The target is a peptidase A2 domain-containing protein from Acidobacteriota.

Target sequence: MAHTFSFRIKHDYDTTKTGITIPVELTDGSNVVQIDAKLDTGASFCIFERAYGEMLGLNVEGGAQALVSTANSTFQAFGHWLTMTALGFQFDVMVYFAADENIRRSVLGRRGFIDQLRLCLIEHDGELYVSKYDDE

Starting nanobody, numbered sequentially along the chain: QVQLQESGGGLVQAGGSLRLSCAGSGRTDGISQVAWFRQAPGKEREFVSSIYLDDDEAVYRDSVKGRFTIARDNAANAVYLQMNSLKPEDTAVYYCAAQSIYSGRLYWGQGTQVTVSS

Predicted structure:
């Protein structure tokens, strides 16, 4: 017995690149930045490089402090509530910016991105299918 | 639509305490997170605290950590913000906001005034 799911959006990605890249836009209402972020089911939050927070004009350290642990490192980050647009969906979400400017990691994690969506990934074909959580 | 109503604001002397409550009505299913924001006159609205409704994990703005506590009322569909050791800098209109998993957007209450005198 097969399970069948429907999705509204298909995102094609380049399977020759490291990671599954999704273009995102962040705004605080005054400034906008465009970011190529990677889908990361292993990340607890959406985390962006410090420079993007600075480009938005944010006082990065003025956000909610968090310590982010990865398989290979632990680093400080600061959370800011922003509007994120990705794949035609708009989110009011807390996103985090790394404190250390040398952290070159921009990822879309579980809280604030993945947990609001239904996703289907077909890596062989470079296809990511997406719907909002309650979209029928 | 979810409808939110804040209560518990008022005037208090520095060092005192207040407890704000955020009550939800209407469409309350699918709320993933409840947050408190505040806005002082002439300033931009700023994040204060939030709580995730699936596991009660709380997040705090650094300047209120240790003084403010966000929690769910075990017996009601309400979230409260316990504010202790209040300072004049905490004076603001406090807004409750709910994040809908369906829209991905925040829905806002009307706000309650908190005034902390010296």

All structures and binding outcomes here are computed by a model rather than measured.

The first variant changes the binder at three positions: Y52S, D54E and G104T. In CDR2, Tyr52 rests against the target's Arg111 and Asp54 forms a salt bridge with it, while Gly104 in CDR3 makes a backbone hydrogen bond to the target's Asp92. The changes are predicted to be about neutral for binding, and the starting design stays. The binder adopts a different pose: Ser52 and Glu54 find no lasting partner, while Thr104 meets the target's Arg111 and hydrogen-bonds to Gly112, Asp115 and Gln116. These new contacts may offset the lost ones.

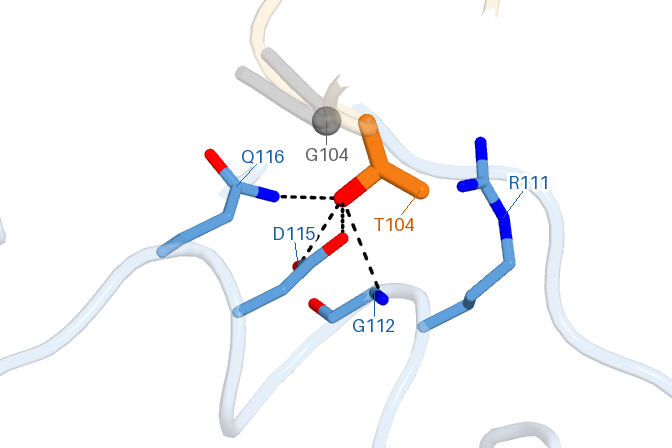
G104T near the target's Arg111, Gly112, Asp115 and Gln116, with the old binder laid onto the new pose, the old side chain gray, the new one orange and target residues blue. Throughout, dashed lines are the polar contacts of just the one model drawn; some don't hold up in repeat predictions, and the text doesn't count them.

Y102S replaces a CDR3 tyrosine that lies against the target's Tyr133 and Asp134. The predicted result is a loss. Ser102 hydrogen-bonds to Asp134 but no longer reaches Tyr133, and the binder's Gly104 and Arg105 lose contacts with the target's Asp92 and Gln90. The larger side chain probably helps seat the whole loop.

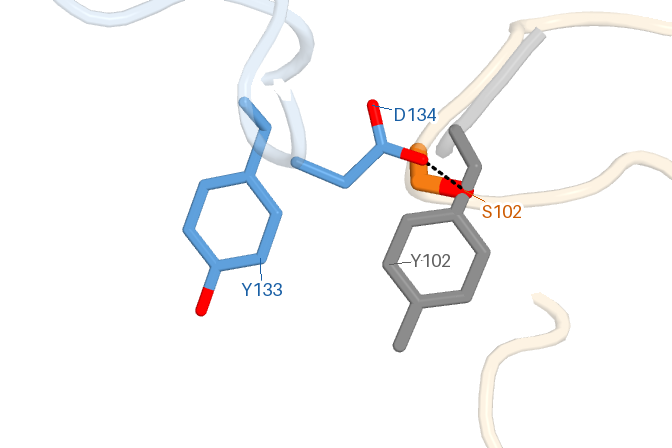
Y102S with the target's Tyr133 and Asp134.

Y102D, G104N and L106I alter that same tyrosine, the glycine bonded to the target's Asp92, and a leucine that touches the target's Trp81 and Asp92 and hydrogen-bonds to the latter through its backbone. By the model's reckoning, this variant binds far more weakly than the best design so far. It has no reliable placement, so contacts cannot show which change is responsible.

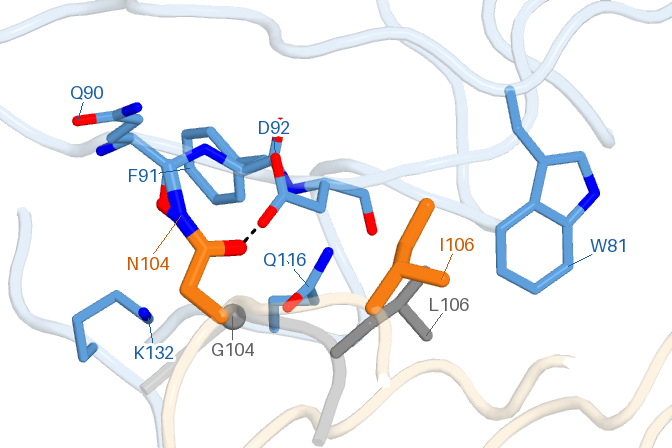
G104N and L106I with the target's Trp81, Gln90, Phe91, Asp92, Gln116 and Lys132.

Y52I, S100D and G104D replace the tyrosine on the target's Arg111, a CDR3 serine that grazes its Gln116, and the glycine at its Asp92. These changes hurt predicted binding severely, and the model cannot settle on a complex. Two added carboxylates may be unwelcome near the target's Asp92 and Asp115, though neither is tested alone.

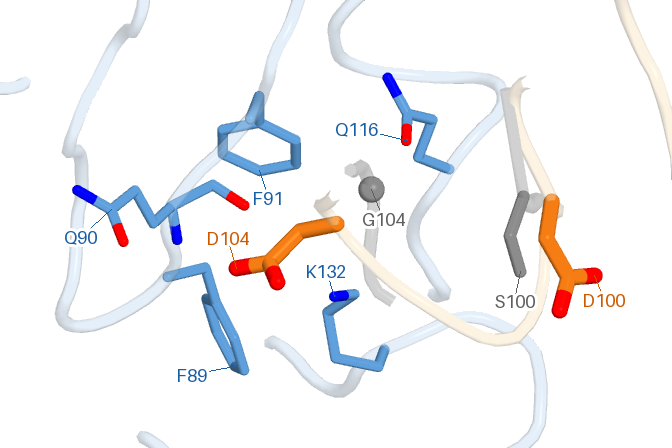
G104D and S100D, laid onto the earlier pose, with the target's Phe89, Gln90, Phe91, Gln116 and Lys132.

E57L removes a CDR2 glutamate that forms a salt bridge with the target's Arg111. The computed verdict is a gain, and this becomes the best design so far. Leu57 lies against the target's Phe45. The binder's Tyr52 also reaches Phe45 and hydrogen-bonds to Tyr96, and its Ala35 meets Trp81. With the binder's Asp54 and Asp55 already paired with Arg111, a third acid is probably worth less than covering an aromatic ring.

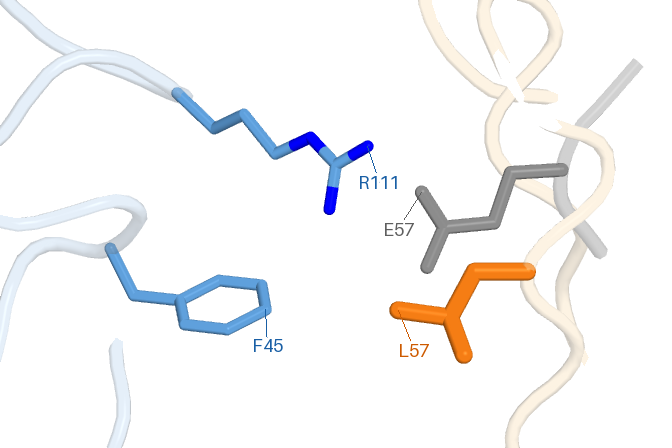
E57L with the target's Phe45 and Arg111.

Q99H, Y102R and R105K all fall in CDR3. Gln99 touches the target's Trp81 and hydrogen-bonds to the Asp92 backbone, Tyr102 rests on Tyr133 and Asp134, and Arg105 bonds to Gln90 and forms a salt bridge with Asp92. The model rates this variant a stronger binder, and all three changes are carried forward. His99 keeps its predecessor's contacts and adds packing against Asp92, and Arg102 still spans Tyr133 and Asp134. Lys105 only brushes Asp92, and the binder's Ala35 eases away from Trp81. Closer packing at 99 or a positive charge near the target's acidic tail could explain the gain, but the changes are not separated.

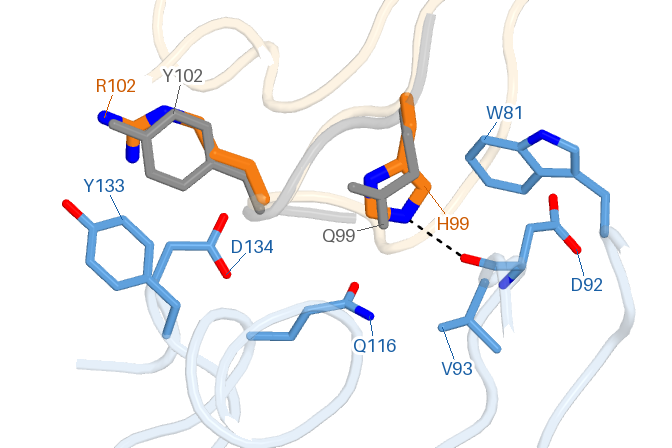
Q99H and Y102R with the target's Trp81, Asp92, Val93, Gln116, Tyr133 and Asp134.

R27E reverses the charge of a CDR1 residue with no persistent target contact. The change is predicted to be neutral and is not kept. Glu27 finds no partner either, which probably explains the indifference.

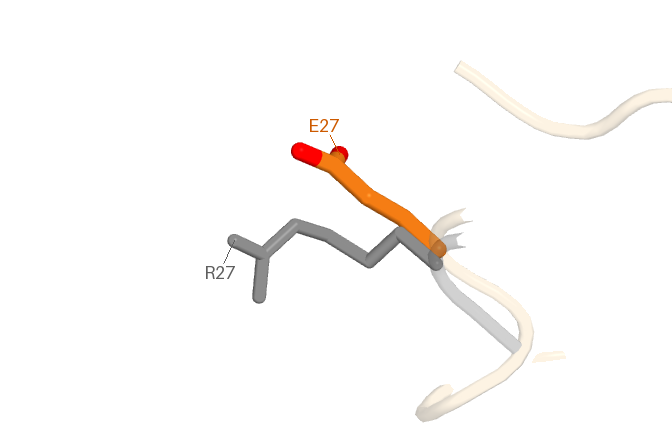
R27E, with no target residue close enough to draw.

D54W, I101N and S103D replace the aspartate paired with the target's Arg111, an isoleucine nestled against its Asp115, Gln116 and Tyr133, and a serine whose backbone bonds to its Lys132. The prediction is a loss. Trp54 lies along Arg110 and Arg111 without a salt bridge, Asn101 hydrogen-bonds to Asp115 but leaves Gln116 and Tyr133, and Asp103 keeps the backbone bond. The new contacts apparently do not repay the lost charge pair and nonpolar packing.

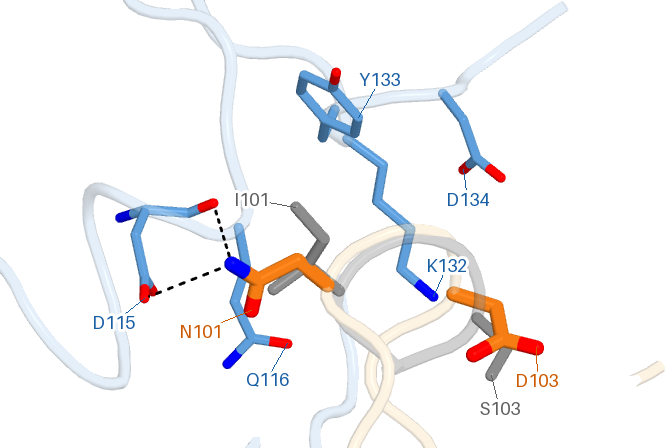
I101N and S103D with the target's Asp115, Gln116, Lys132, Tyr133 and Asp134.

S50D, D54I and L106F change a CDR2 serine that skims the target's Trp81 and Met94, the aspartate at Arg111, and the leucine at Trp81 and Asp92. This variant is modelled as a far weaker binder, with no dependable pose. A charge beside nonpolar residues, a lost salt bridge and extra bulk at Trp81 are all plausible causes.

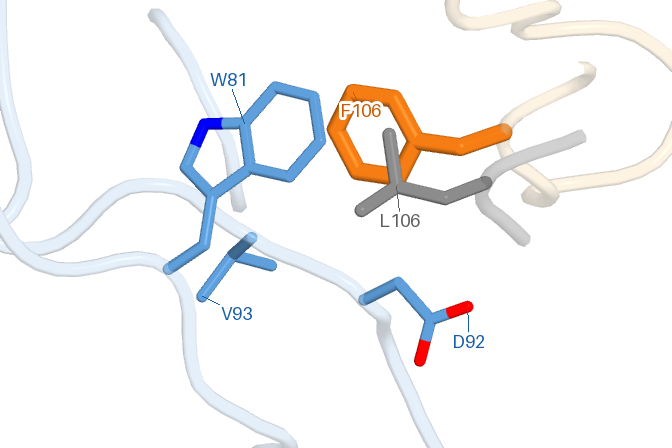
L106F with the target's Trp81, Asp92 and Val93.

L106V alone shortens the leucine that touches the target's Trp81 and bonds through its backbone to Asp92. The change hurts predicted binding badly. Val106 touches both residues but lacks the hydrogen bond, and the binder's Phe47, His99 and Arg102 lose contacts with Trp81, Asp92 and Asp134, respectively. Branching next to the backbone may unseat the loop, which would also fit the earlier variant containing Ile106.

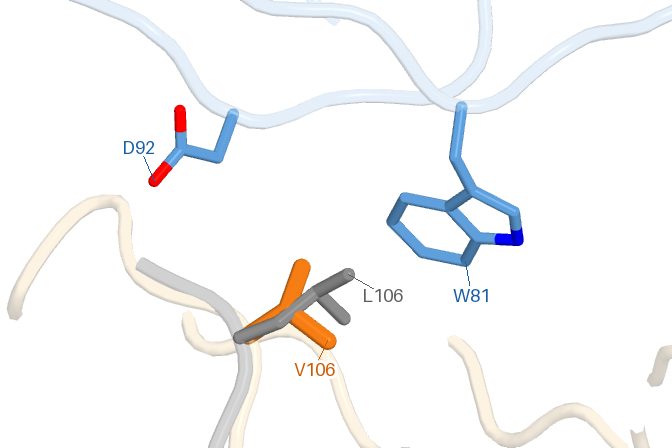
L106V with the target's Trp81 and Asp92.

S50I enlarges the serine that lightly contacts the target's Trp81 and Met94. The computed effect is a large loss. Ile50 itself only grazes Trp81, while the binder's Gln33 and Phe47 come off that ring and its Tyr60 loses a backbone hydrogen bond to the target's Gln65. The extra bulk seems to prop the surfaces apart, so even a nonpolar neighborhood may have no room for a larger hydrophobic residue.

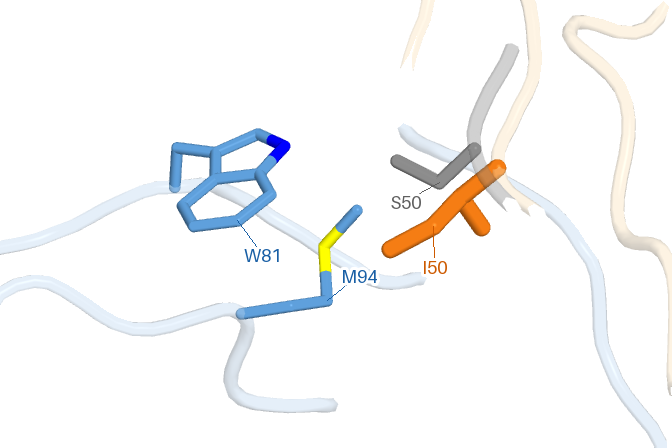
S50I with the target's Trp81 and Met94.

Y52T, D55L and R102T replace the tyrosine that contacts the target's Phe45, Tyr96 and Arg111, an aspartate paired with Arg111, and the arginine on Tyr133 and Asp134. The model judges this variant far weaker than the best design so far and cannot place it with confidence. Disturbing both CDR2 and CDR3 contacts at once may leave too little to hold the pose.

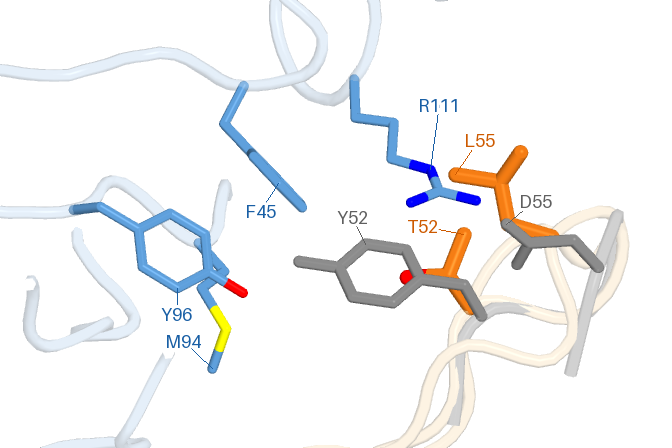
Y52T and D55L, laid onto the earlier pose, with the target's Phe45, Met94, Tyr96 and Arg111.

I101L reshapes the side chain lying against the target's Asp115, Gln116 and Tyr133. Predicted binding is about unchanged, so Ile101 stays. Leu101 keeps all three contacts, although the binder's Arg102 slips off Asp134. Size and nonpolar character seem to matter more here than branching.

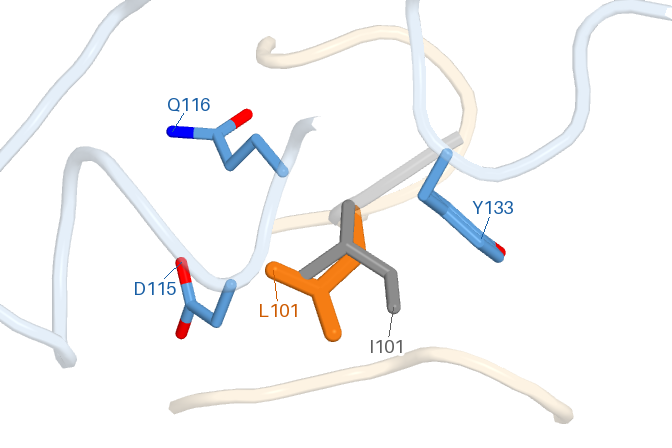
I101L with the target's Asp115, Gln116 and Tyr133.

Y52Q, R102K and G104R alter the tyrosine among the target's Phe45, Tyr96 and Arg111, the arginine at Tyr133 and Asp134, and the glycine bonded to Asp92. The call is a large predicted loss, with no trustworthy pose. Losing the aromatic ring or crowding the glycine's place could each account for it.

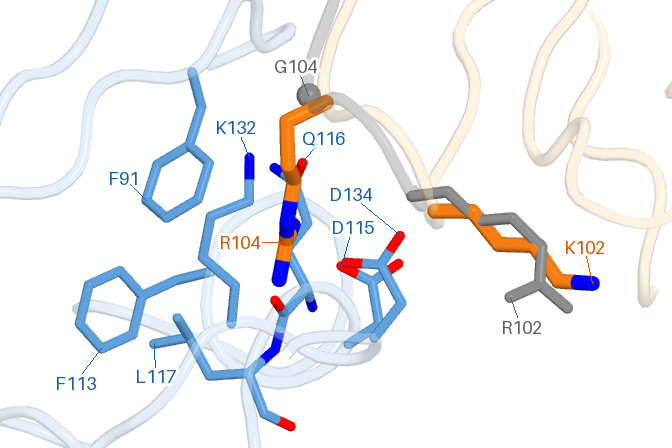
G104R and R102K, laid onto the earlier pose, with the target's Phe91, Phe113, Asp115, Gln116, Leu117, Lys132 and Asp134.

A35Y, H99K and L106I change three neighbors of the target's Trp81: a CDR1 alanine in faint contact with it, and the histidine and leucine that also bond to Asp92. This variant is expected to bind far more weakly, and its placement is uncertain. Tyr35 may crowd the tryptophan and Ile106 may share valine's problem, but neither is isolated.

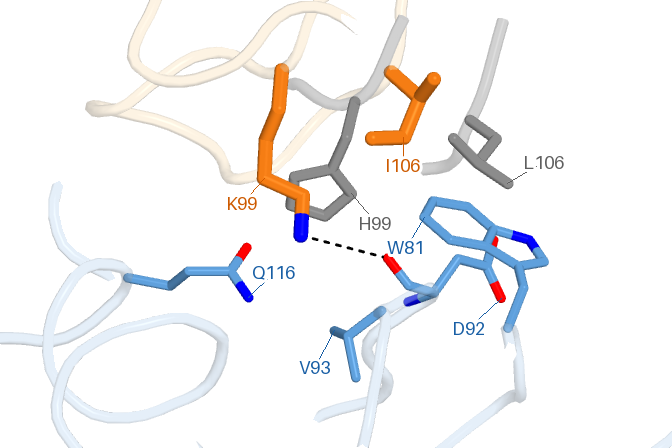
H99K and L106I with the target's Trp81, Asp92, Val93 and Gln116.

S50G, D56G and S100R replace the serine skimming the target's Trp81 and Met94, a CDR2 aspartate without a steady partner, and the serine grazing Gln116. The changes help predicted binding and are kept. Arg100 forms a salt bridge with the target's Asp135, the binder's Arg102 shifts from Asp134 to Asp135, and its Gln33 gains a hydrogen bond to Trp81. Neither glycine makes a lasting contact. The new charge pair and more room at position 50 are both plausible contributors.

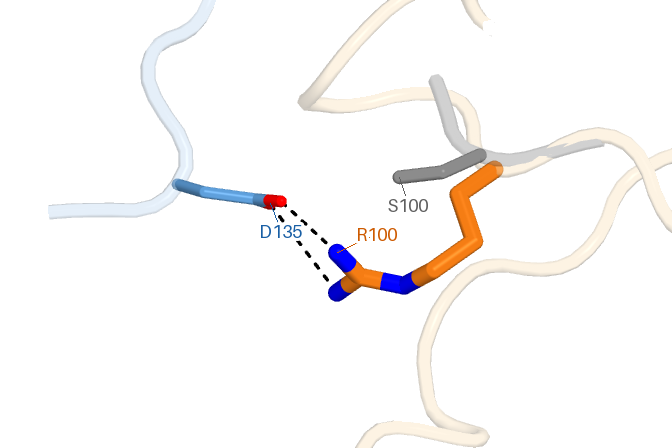
S100R with the target's Asp135.

This variant is the best overall, carrying S50G, D56G, E57L, Q99H, S100R, Y102R and R105K. It is predicted to bind far better than the starting design, with a confidently modelled interface.

Final sequence: QVQLQESGGGLVQAGGSLRLSCAGSGRTDGISQVAWFRQAPGKEREFVSGIYLDDGLAVYRDSVKGRFTIARDNAANAVYLQMNSLKPEDTAVYYCAAHRIRSGKLYWGQGTQVTVSS

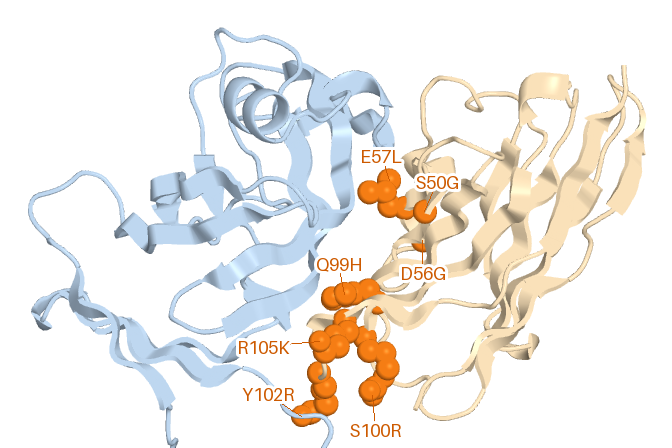
The final complex, with the target pale blue, the binder pale orange and side chains that differ from the start as orange spheres.

The predictions favor a close fit around the target's Trp81, supplied by the binder's Gln33, Phe37, Phe47, His99 and Leu106, with a small residue at 50. His99, Gly104 and Leu106 hydrogen-bond to the target's Asp92, and backbone bonds from Tyr60 to Gln65 and from Ser103 to Lys132 secure the flanks. In CDR2, the favored arrangement has Leu57 and Tyr52 covering the target's Phe45, with Asp54 and Asp55 paired to Arg111. In CDR3, it has isoleucine or leucine at 101 and a large residue at 102 against the target's Tyr133. Arginines at 100 and 102 meet its Asp135, as does the binder's Arg27 in the final model, though their individual value is unresolved.

The clearest things to avoid, by prediction, are bulk at 50, valine at 106 and serine at 102. Replacing Tyr52, Asp54 or Gly104 also calls for caution: such changes are only tried in combinations, and none of those improves predicted binding.